# Minibinder variants against a Planctomycetota 8-oxo-dGTP diphosphatase

The target is an 8-oxo-dGTP diphosphatase from Planctomycetota.

Target sequence: MPNMNAGRTEQPNRTDKTPVTYGILGILQRDGRVLLIQRSRHVRVPLAWCFPGGTIEPGESQPDALVRELHEEVNLIVRPGRHLMTQTKHDGRLVLHCWSAEILDGDLRPNPQEVADLAWLTPAEVRSKAGVLPGTTDILDGIGL

Starting binder sequence: SFLEMAIREVDRRKRESGFGPLTYEREFDLFIEVAGEVIVEEESEVEEAGALLQAAFEEARRRHQ

In silico complex, binder last:
């Protein structure tokens, strides 16, 4: 079970007392576009645009978190693809694992507690859109899009 | 403007912290957090929030050029 164990053992070895938060981001591609969500007014950095995802729960594998978060946030049923990259923020206190995902089913619909809006955008459109978190375009660069 | 409000608050927090100069990543995070607070407190419309966020990203970048 290397992927499941690797997700649980990827925590940084740190001496500071601040806990590290692990998150999952889903990269869904369709017809040359990626899915972005607009964060709701009820979450941190409200109304910014980013990839869908969320916090990995204790004991939860990265692929399981991916499946759960895409269903919770945007009502999609997905098959996890592969780990694409890891992004570290907040001086190591936030670690975001980015995975591809294949849409199997579901009607794309925002959960308004977490998501205000949705968009399928080309990489060029993402780079020109106002209010997109720069981490989002960094991920596009890192995965070659 | 909302950007002026965010800049004033970021600068106030930096002064009160007593720490020296921030790295780009930390100053960027502070701008993001403050911009989010302005959006919520002022009940900003979607277009205004997008413009504020983008301007805050650009100001953080400008300060580290």
């Amino acid at each position: 079970m290397p992927n499941m164990n690797a997700g649980r053992t990827e925590q940084p070895n740190r001496t500071d007392k601040t806990p590290v938060t692990y998150g999952i981001l889903g990269i869904l591609q369709r017809d040359g576009r990626v899915l972005l969500i607009q964060r709701s007014r009820h979450v941190r950095v409200p109304l910014a645009w980013c990839f869908p995802g969320g916090t990995i729960e204790p004991g939860e594998s990265q692929p399981d978190a991916l499946v759960r978060e895409l269903h919770e946030e945007v009502n999609l049923i997905v098959r996890p693809g592969r780990h694409l990259m890891t992004q570290t923020k907040h001086d190591g206190r936030l670690v975001l694992h980015c995975w591809s995902a294949e849409i199997l089913d579901g009607d794309l619909r925002p959960n308004p507690q977490e998501v205000a809006d949705l968009a399928w955008l080309t990489p060029a459109e993402v780079r020109s859109k106002a209010g997109v978190l720069p981490g989002t375009t960094d991920i596009l660069d890192g995965i070659g899009l | 403007s909302f950007l002026e409000m965010a800049i004033r608050e970021v600068d106030r927090r930096k002064r009160e912290s007593g720490f020296g100069p921030l790295t780009y990543e930390r100053e960027f995070d502070l701008f993001i957090e403050v911009a989010g607070e302005v959006i919520v407190e002022e009940e900003s419309e979607v277009e205004e929030a997008g413009a504020l966020l983008q301007a805050a990203f650009e100001e953080a970048r400008r300060r580290h050029q």

All structures and binding outcomes here are computed predictions, and none has been measured.

## E25M and L53N

The starting design is the first baseline, and this variant changes it in two places. Binder Glu25, in helix 2, hydrogen-bonds to the backbone of target His90 and lies near the like-charged Asp91, while binder Leu53, in helix 3, rests against target Ala48. Together, E25M and L53N likely disfavor complex formation by a wide margin. The variant has no reliable predicted pose. Losing a hydrogen bond and making a hydrophobic contact polar could both contribute, but their effects cannot be separated here.

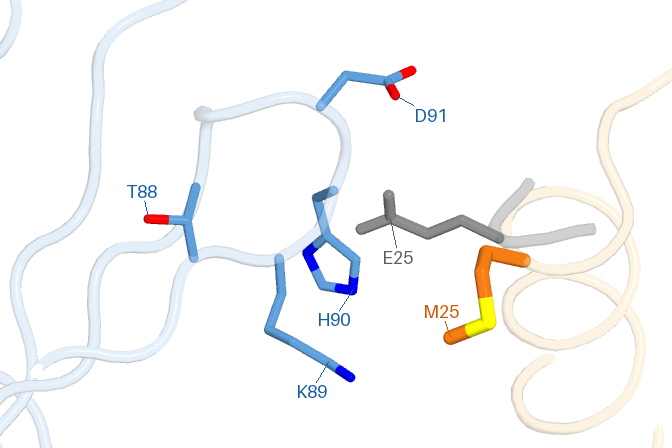
E25M laid onto the starting pose, with the old side chain in gray, the new one in orange, and target Thr88, Lys89, His90 and Asp91 in blue. Each close-up shows one of several predicted models, with close polar atoms joined by dashes; the discussion ignores those that don't recur across predictions.

## F57M

Binder Phe57, in helix 3, lies across target Gly131, Val132, Leu133 and Pro134. The binder with F57M is a weaker predicted hit than the baseline. Its placement is too uncertain to assign contacts to Met57. Methionine is still hydrophobic, so the loss suggests that this stretch of the target prefers a broad, rigid ring to a flexible chain.

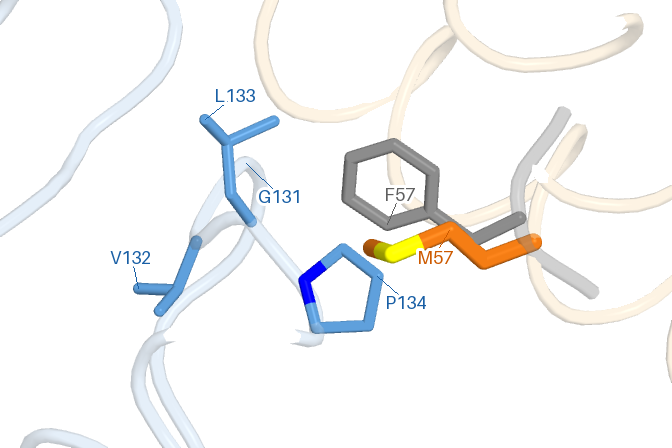
F57M beside target Gly131, Val132, Leu133 and Pro134.

## F57T

This mutation exchanges the same ring, which covers target Gly131 through Pro134, for a small, branched, polar side chain. F57T pushes predicted binding downward. Again no dependable pose emerges. Threonine probably cannot span the surface that phenylalanine covers, and both substitutions are consistent with a need for the ring's flat face.

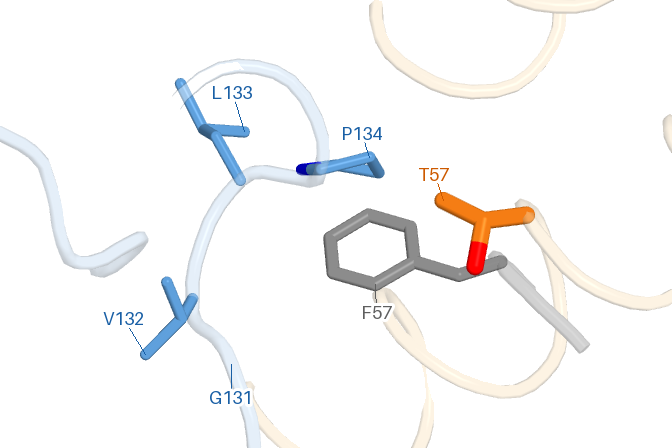
F57T with the target segment from Gly131 to Pro134.

## L53V

L53V shortens the helix 3 side chain that meets target Ala48, this time leaving binder Glu25 alone. Per the model, binding falls far below the baseline. The complex is too uncertain to show what Val53 would touch. Valine has less reach than leucine and is less suited to a helix, and either could explain why hydrophobicity alone is not enough here.

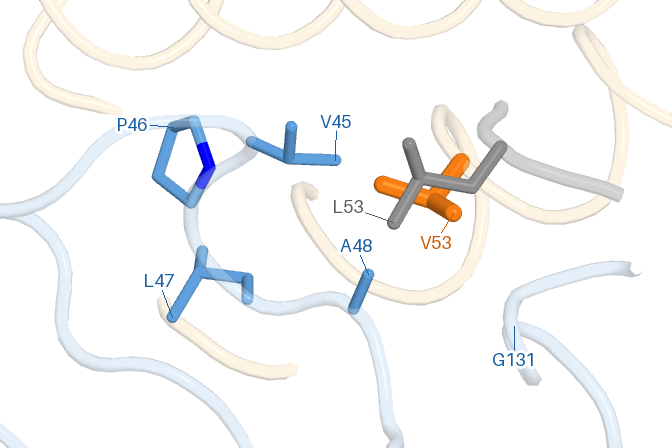
L53V among target Val45, Pro46, Leu47, Ala48 and Gly131.

## F28Y

Binder Phe28, in helix 2, sits against target Pro134, and F28Y adds a hydroxyl to its ring. Under this mutation, predicted affinity for the target goes down. With no trustworthy pose, the cause stays open, though the site may tolerate neither extra length nor a polar tip. The starting design remains the baseline.

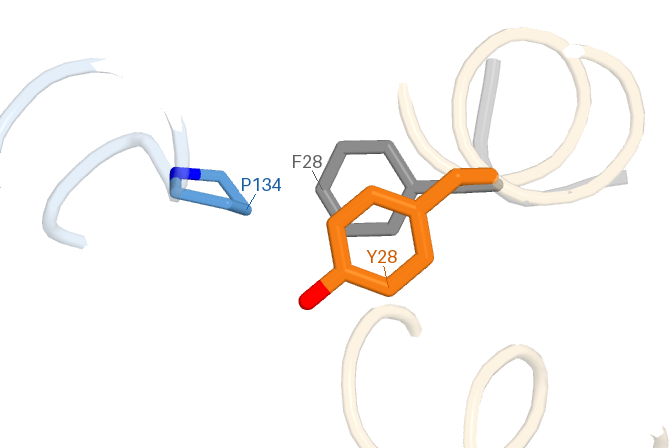
F28Y next to target Pro134.

## S44L

Binder Ser44, in the loop between helices 2 and 3, hydrogen-bonds through its backbone to target Arg41. S44L likely favors complex formation, and by a large margin. Leu44 makes the same backbone bond and adds no target contact, so the contacts do not explain the gain. An effect on the loop's shape is one possibility. The variant becomes the baseline.

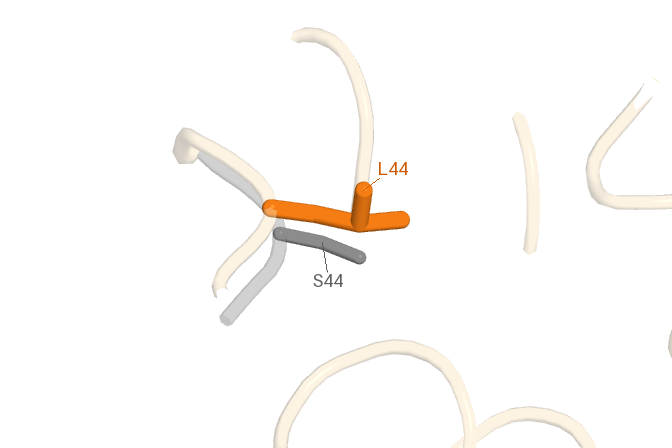
S44L in the binder loop, with no target residue close enough to be drawn.

## L53Y

With Leu44 in place, L53Y puts an aromatic ring where binder Leu53 contacts target Ala48. This binder is a stronger predicted hit than the baseline. Tyr53 keeps the Ala48 contact, extends to target Val45 and Pro46, and hydrogen-bonds to the Pro46 backbone. Elsewhere, binder Ile32 gains contact with target Leu133, while binder Glu25, Ile39 and Gln54 lose their packing against target Lys89, Pro46 and Ala130, respectively.

Reach probably matters at this position: the shorter valine fares poorly, whereas tyrosine covers more surface and has a backbone partner available for its polar group. L53Y is carried forward.

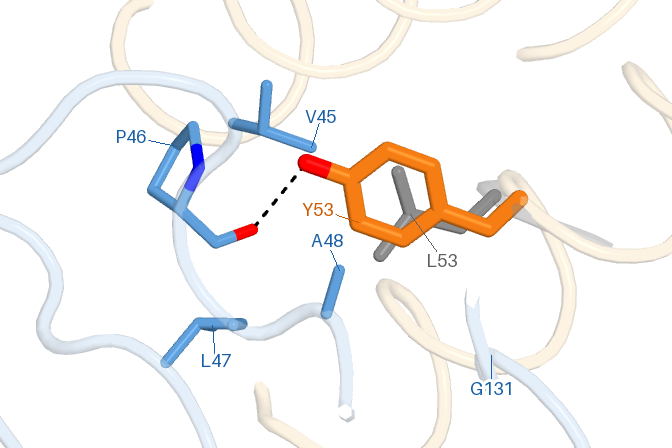
L53Y with target Val45, Pro46, Leu47, Ala48 and Gly131.

## R26E

In the current baseline, binder Arg26 in helix 2 forms a salt bridge with target Asp91, and R26E reverses its charge. The mutation leaves predicted binding basically where it was. Glu26 loses the bridge and only grazes target Pro12 and Asn13. The ion pair seems to contribute little, as is common when water competes for both charges. Arg26 stays.

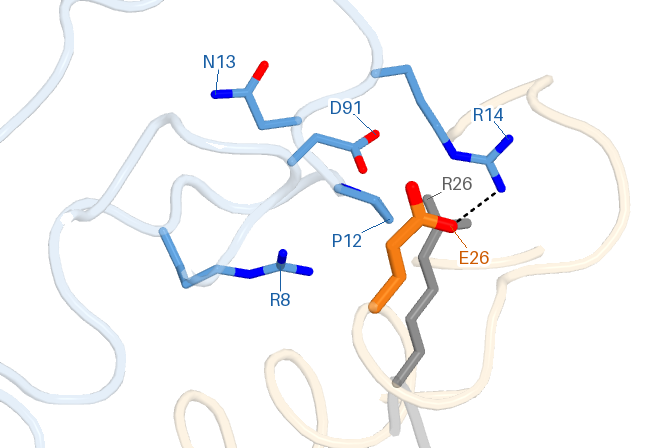
R26E with target Arg8, Pro12, Asn13, Arg14 and Asp91.

## F28L and E45S

F28L replaces the binder ring that meets target Pro134, and E45S removes a negative charge from the binder loop, where Glu45 lightly brushes target Arg41. Per the model, binding moves sharply upward from the baseline. Leu28 still rests on Pro134, Ser45 makes marginal contact with target Arg41 and Leu47, and binder Gln54 recovers a hydrogen bond to the target Gly131 backbone.

A compact aliphatic side chain may fit the proline better, which would agree with the loss under the larger tyrosine. Serine may instead help the loop settle, and neither mutation is tested alone. Both enter the baseline.

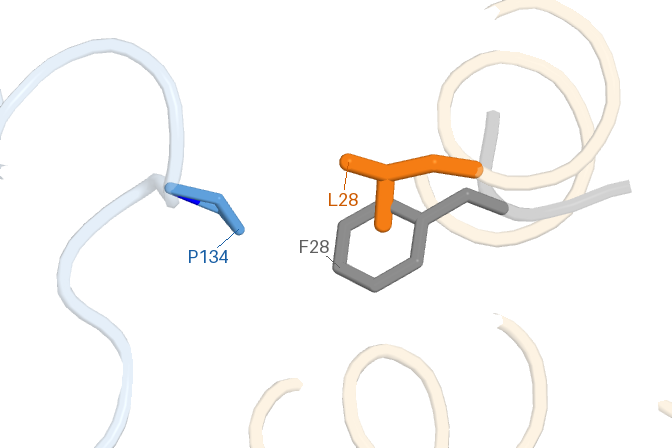
F28L next to target Pro134.

## F19M

Binder Phe19, in the loop after helix 1, leans on target Gln11 and Pro12. Under F19M, computed affinity holds steady. Met19 has no persistent partner on the target, which suggests that this contact near the target's N-terminus is dispensable. The baseline keeps Phe19.

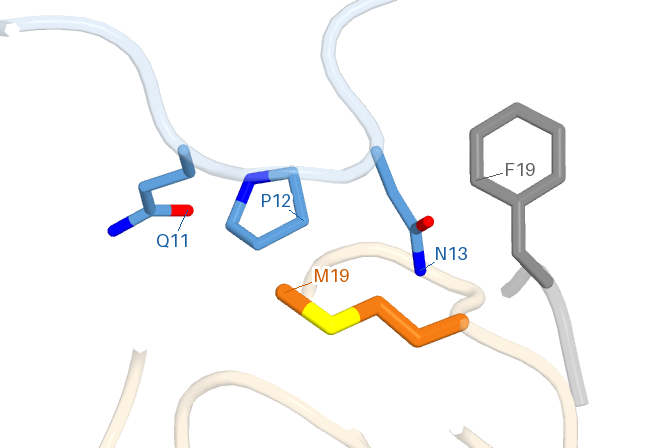
F19M with target Gln11, Pro12 and Asn13.

## F2R

F2R puts a charge in helix 1, where binder Phe2 makes no lasting contact with the target. It likely leaves complex formation unaffected. Arg2 finds no steady partner either, so the position appears to lie outside the interface. The mutation is not kept.

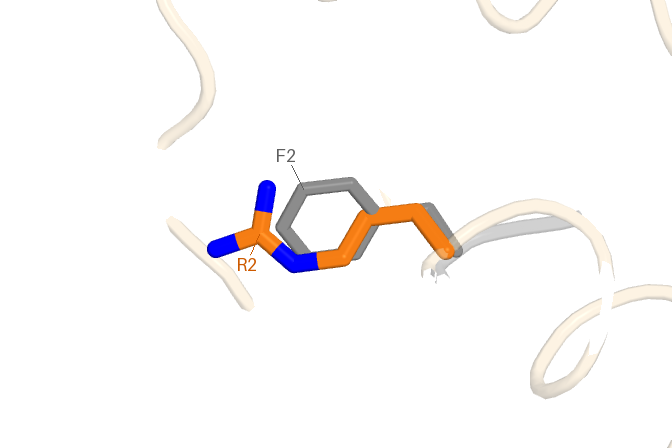
F2R in helix 1, with no target residue near enough to be drawn.

## D29I and Q54S

Binder Asp29, in helix 2, skims target Lys89 and His90, while binder Gln54, in helix 3, contacts target Ala130 and hydrogen-bonds to the Gly131 backbone. The binder with D29I and Q54S is predicted to be a hit comparable to the baseline. Ile29 settles against His90, and Ser54 keeps the hydrogen bond but gives up Ala130. Binder Glu33 also gains a salt bridge with target Arg44. These changes may offset one another, or each may matter little. Neither mutation is retained.

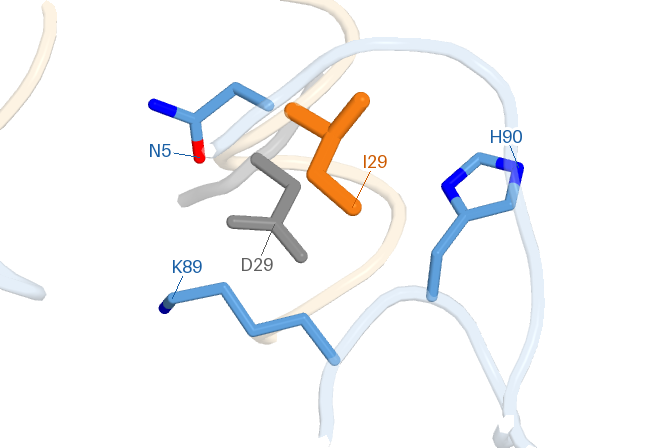
D29I with target Asn5, Lys89 and His90.

## V46D and G50Y

Both mutations fall in helix 3, where binder Val46 makes glancing contact with target Gln38, Arg41 and Leu47, and binder Gly50 just reaches target Ala130 and Gly131. Together, V46D and G50Y push modelled binding downward. Asp46 forms a salt bridge with Arg41, and Tyr50 lies against Ala130 and hydrogen-bonds to target Gln38 and Trp49.

The binder also shifts. Its Asp29 gains a salt bridge with target Lys89 and its Ile39 gains packing against target Pro46, but its Tyr53 and Phe57 lose packing against Pro46 and Gly131, respectively. Disturbing these aromatic anchors may cost more than the new contacts return, though neither mutation can be singled out. The baseline stands.

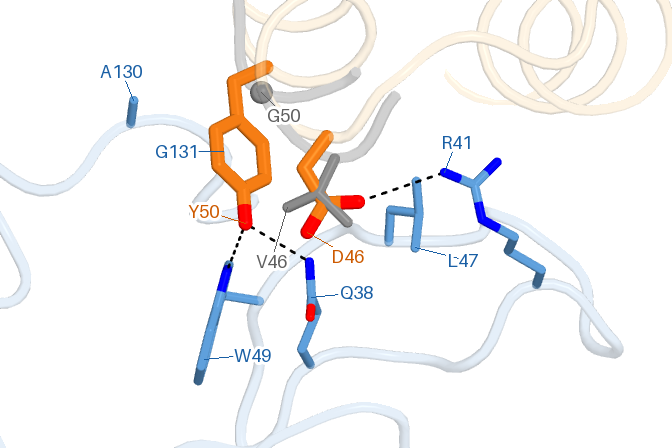
V46D and G50Y with target Gln38, Arg41, Leu47, Trp49, Ala130 and Gly131.

## S17F

S17F adds a large hydrophobic ring in helix 1, where binder Ser17 has no consistent target contact. Per the model, binding moves neither up nor down. Phe17 does not engage the target either, so the added surface probably goes unused. Ser17 stays.

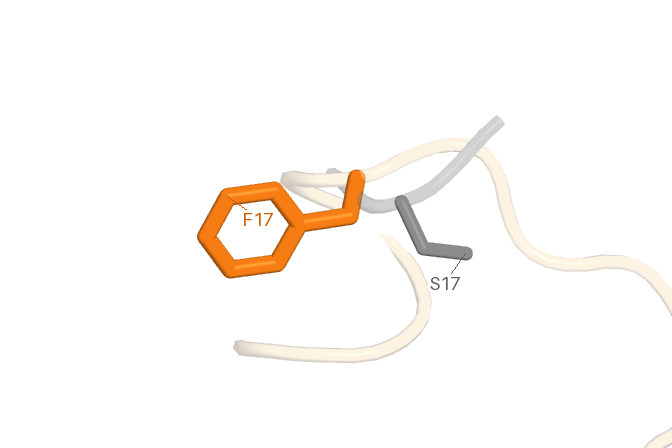
S17F in helix 1, with no target residue within drawing range.

## I39V

I39V trims binder Ile39, a helix 2 residue in faint contact with target Pro46 and Leu47. Expected affinity holds steady. Val39 sits more firmly against both residues, while neighboring binder Val40 loses its packing against Pro46. The contact seems merely to be redistributed, and Ile39 is retained.

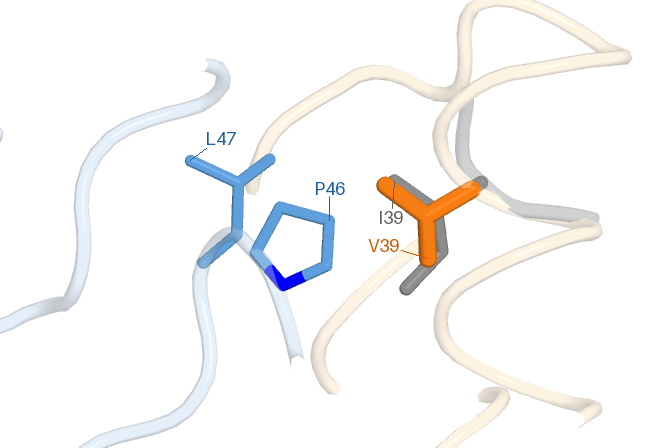
I39V beside target Pro46 and Leu47.

## D29T

D29T removes the charge from binder Asp29, at the fringe of target Lys89 and His90. It likely has little effect on complex formation. Thr29 contacts target Gly7 and His90. As with isoleucine, closer contact with His90 brings no evident benefit, suggesting a tolerant position. The baseline is unchanged.

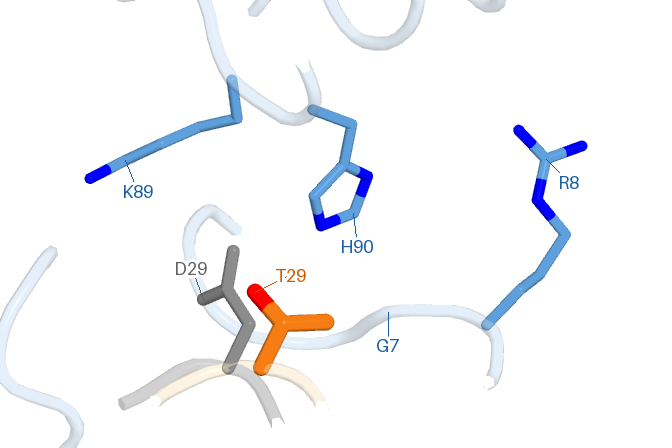
D29T with target Gly7, Arg8, Lys89 and His90.

## The design with F28L, S44L, E45S and L53Y

The best design overall carries F28L, S44L, E45S and L53Y. Its predicted binding is far better than that of the start, and its interface is modelled with confidence.

Final binder sequence: SFLEMAIREVDRRKRESGFGPLTYERELDLFIEVAGEVIVEEELSVEEAGALYQAAFEEARRRHQ

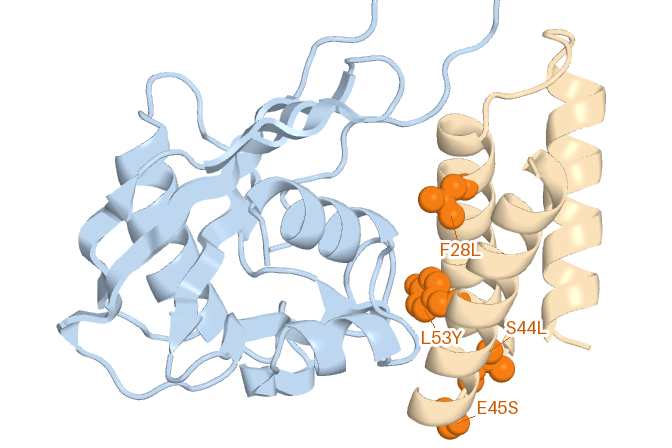
The whole complex, with the target in pale blue, the binder in pale orange, and the side chains changed by F28L, S44L, E45S and L53Y as orange spheres.

## What this target wants from a binder

The predictions favor hydrophobic coverage of two target segments. On Val45 through Ala48, binder position 53 does best with tyrosine, which combines reach with a hydrogen bond to the target backbone, alongside binder Val40 and Ala49. On Gly131 through Pro134, they favor phenylalanine at binder position 57, with Leu28 against the proline and a hydrogen-bonding side chain at 54. Binder Ile32 bridges the two segments. In the binder loop near target Arg41, leucine is favored at 44 for unclear reasons, while Ser45 is supported only together with Leu28.

The predictions argue against short side chains at binder position 53, loss of the ring at 57, tyrosine at 28, and the pairing of Asp46 with Tyr50. The substitutions tried at binder positions 2, 17, 19, 26, 29 and 39 make little predicted difference. Overall, the predictions favor keeping Tyr53 and Phe57 seated over adding salt bridges around them.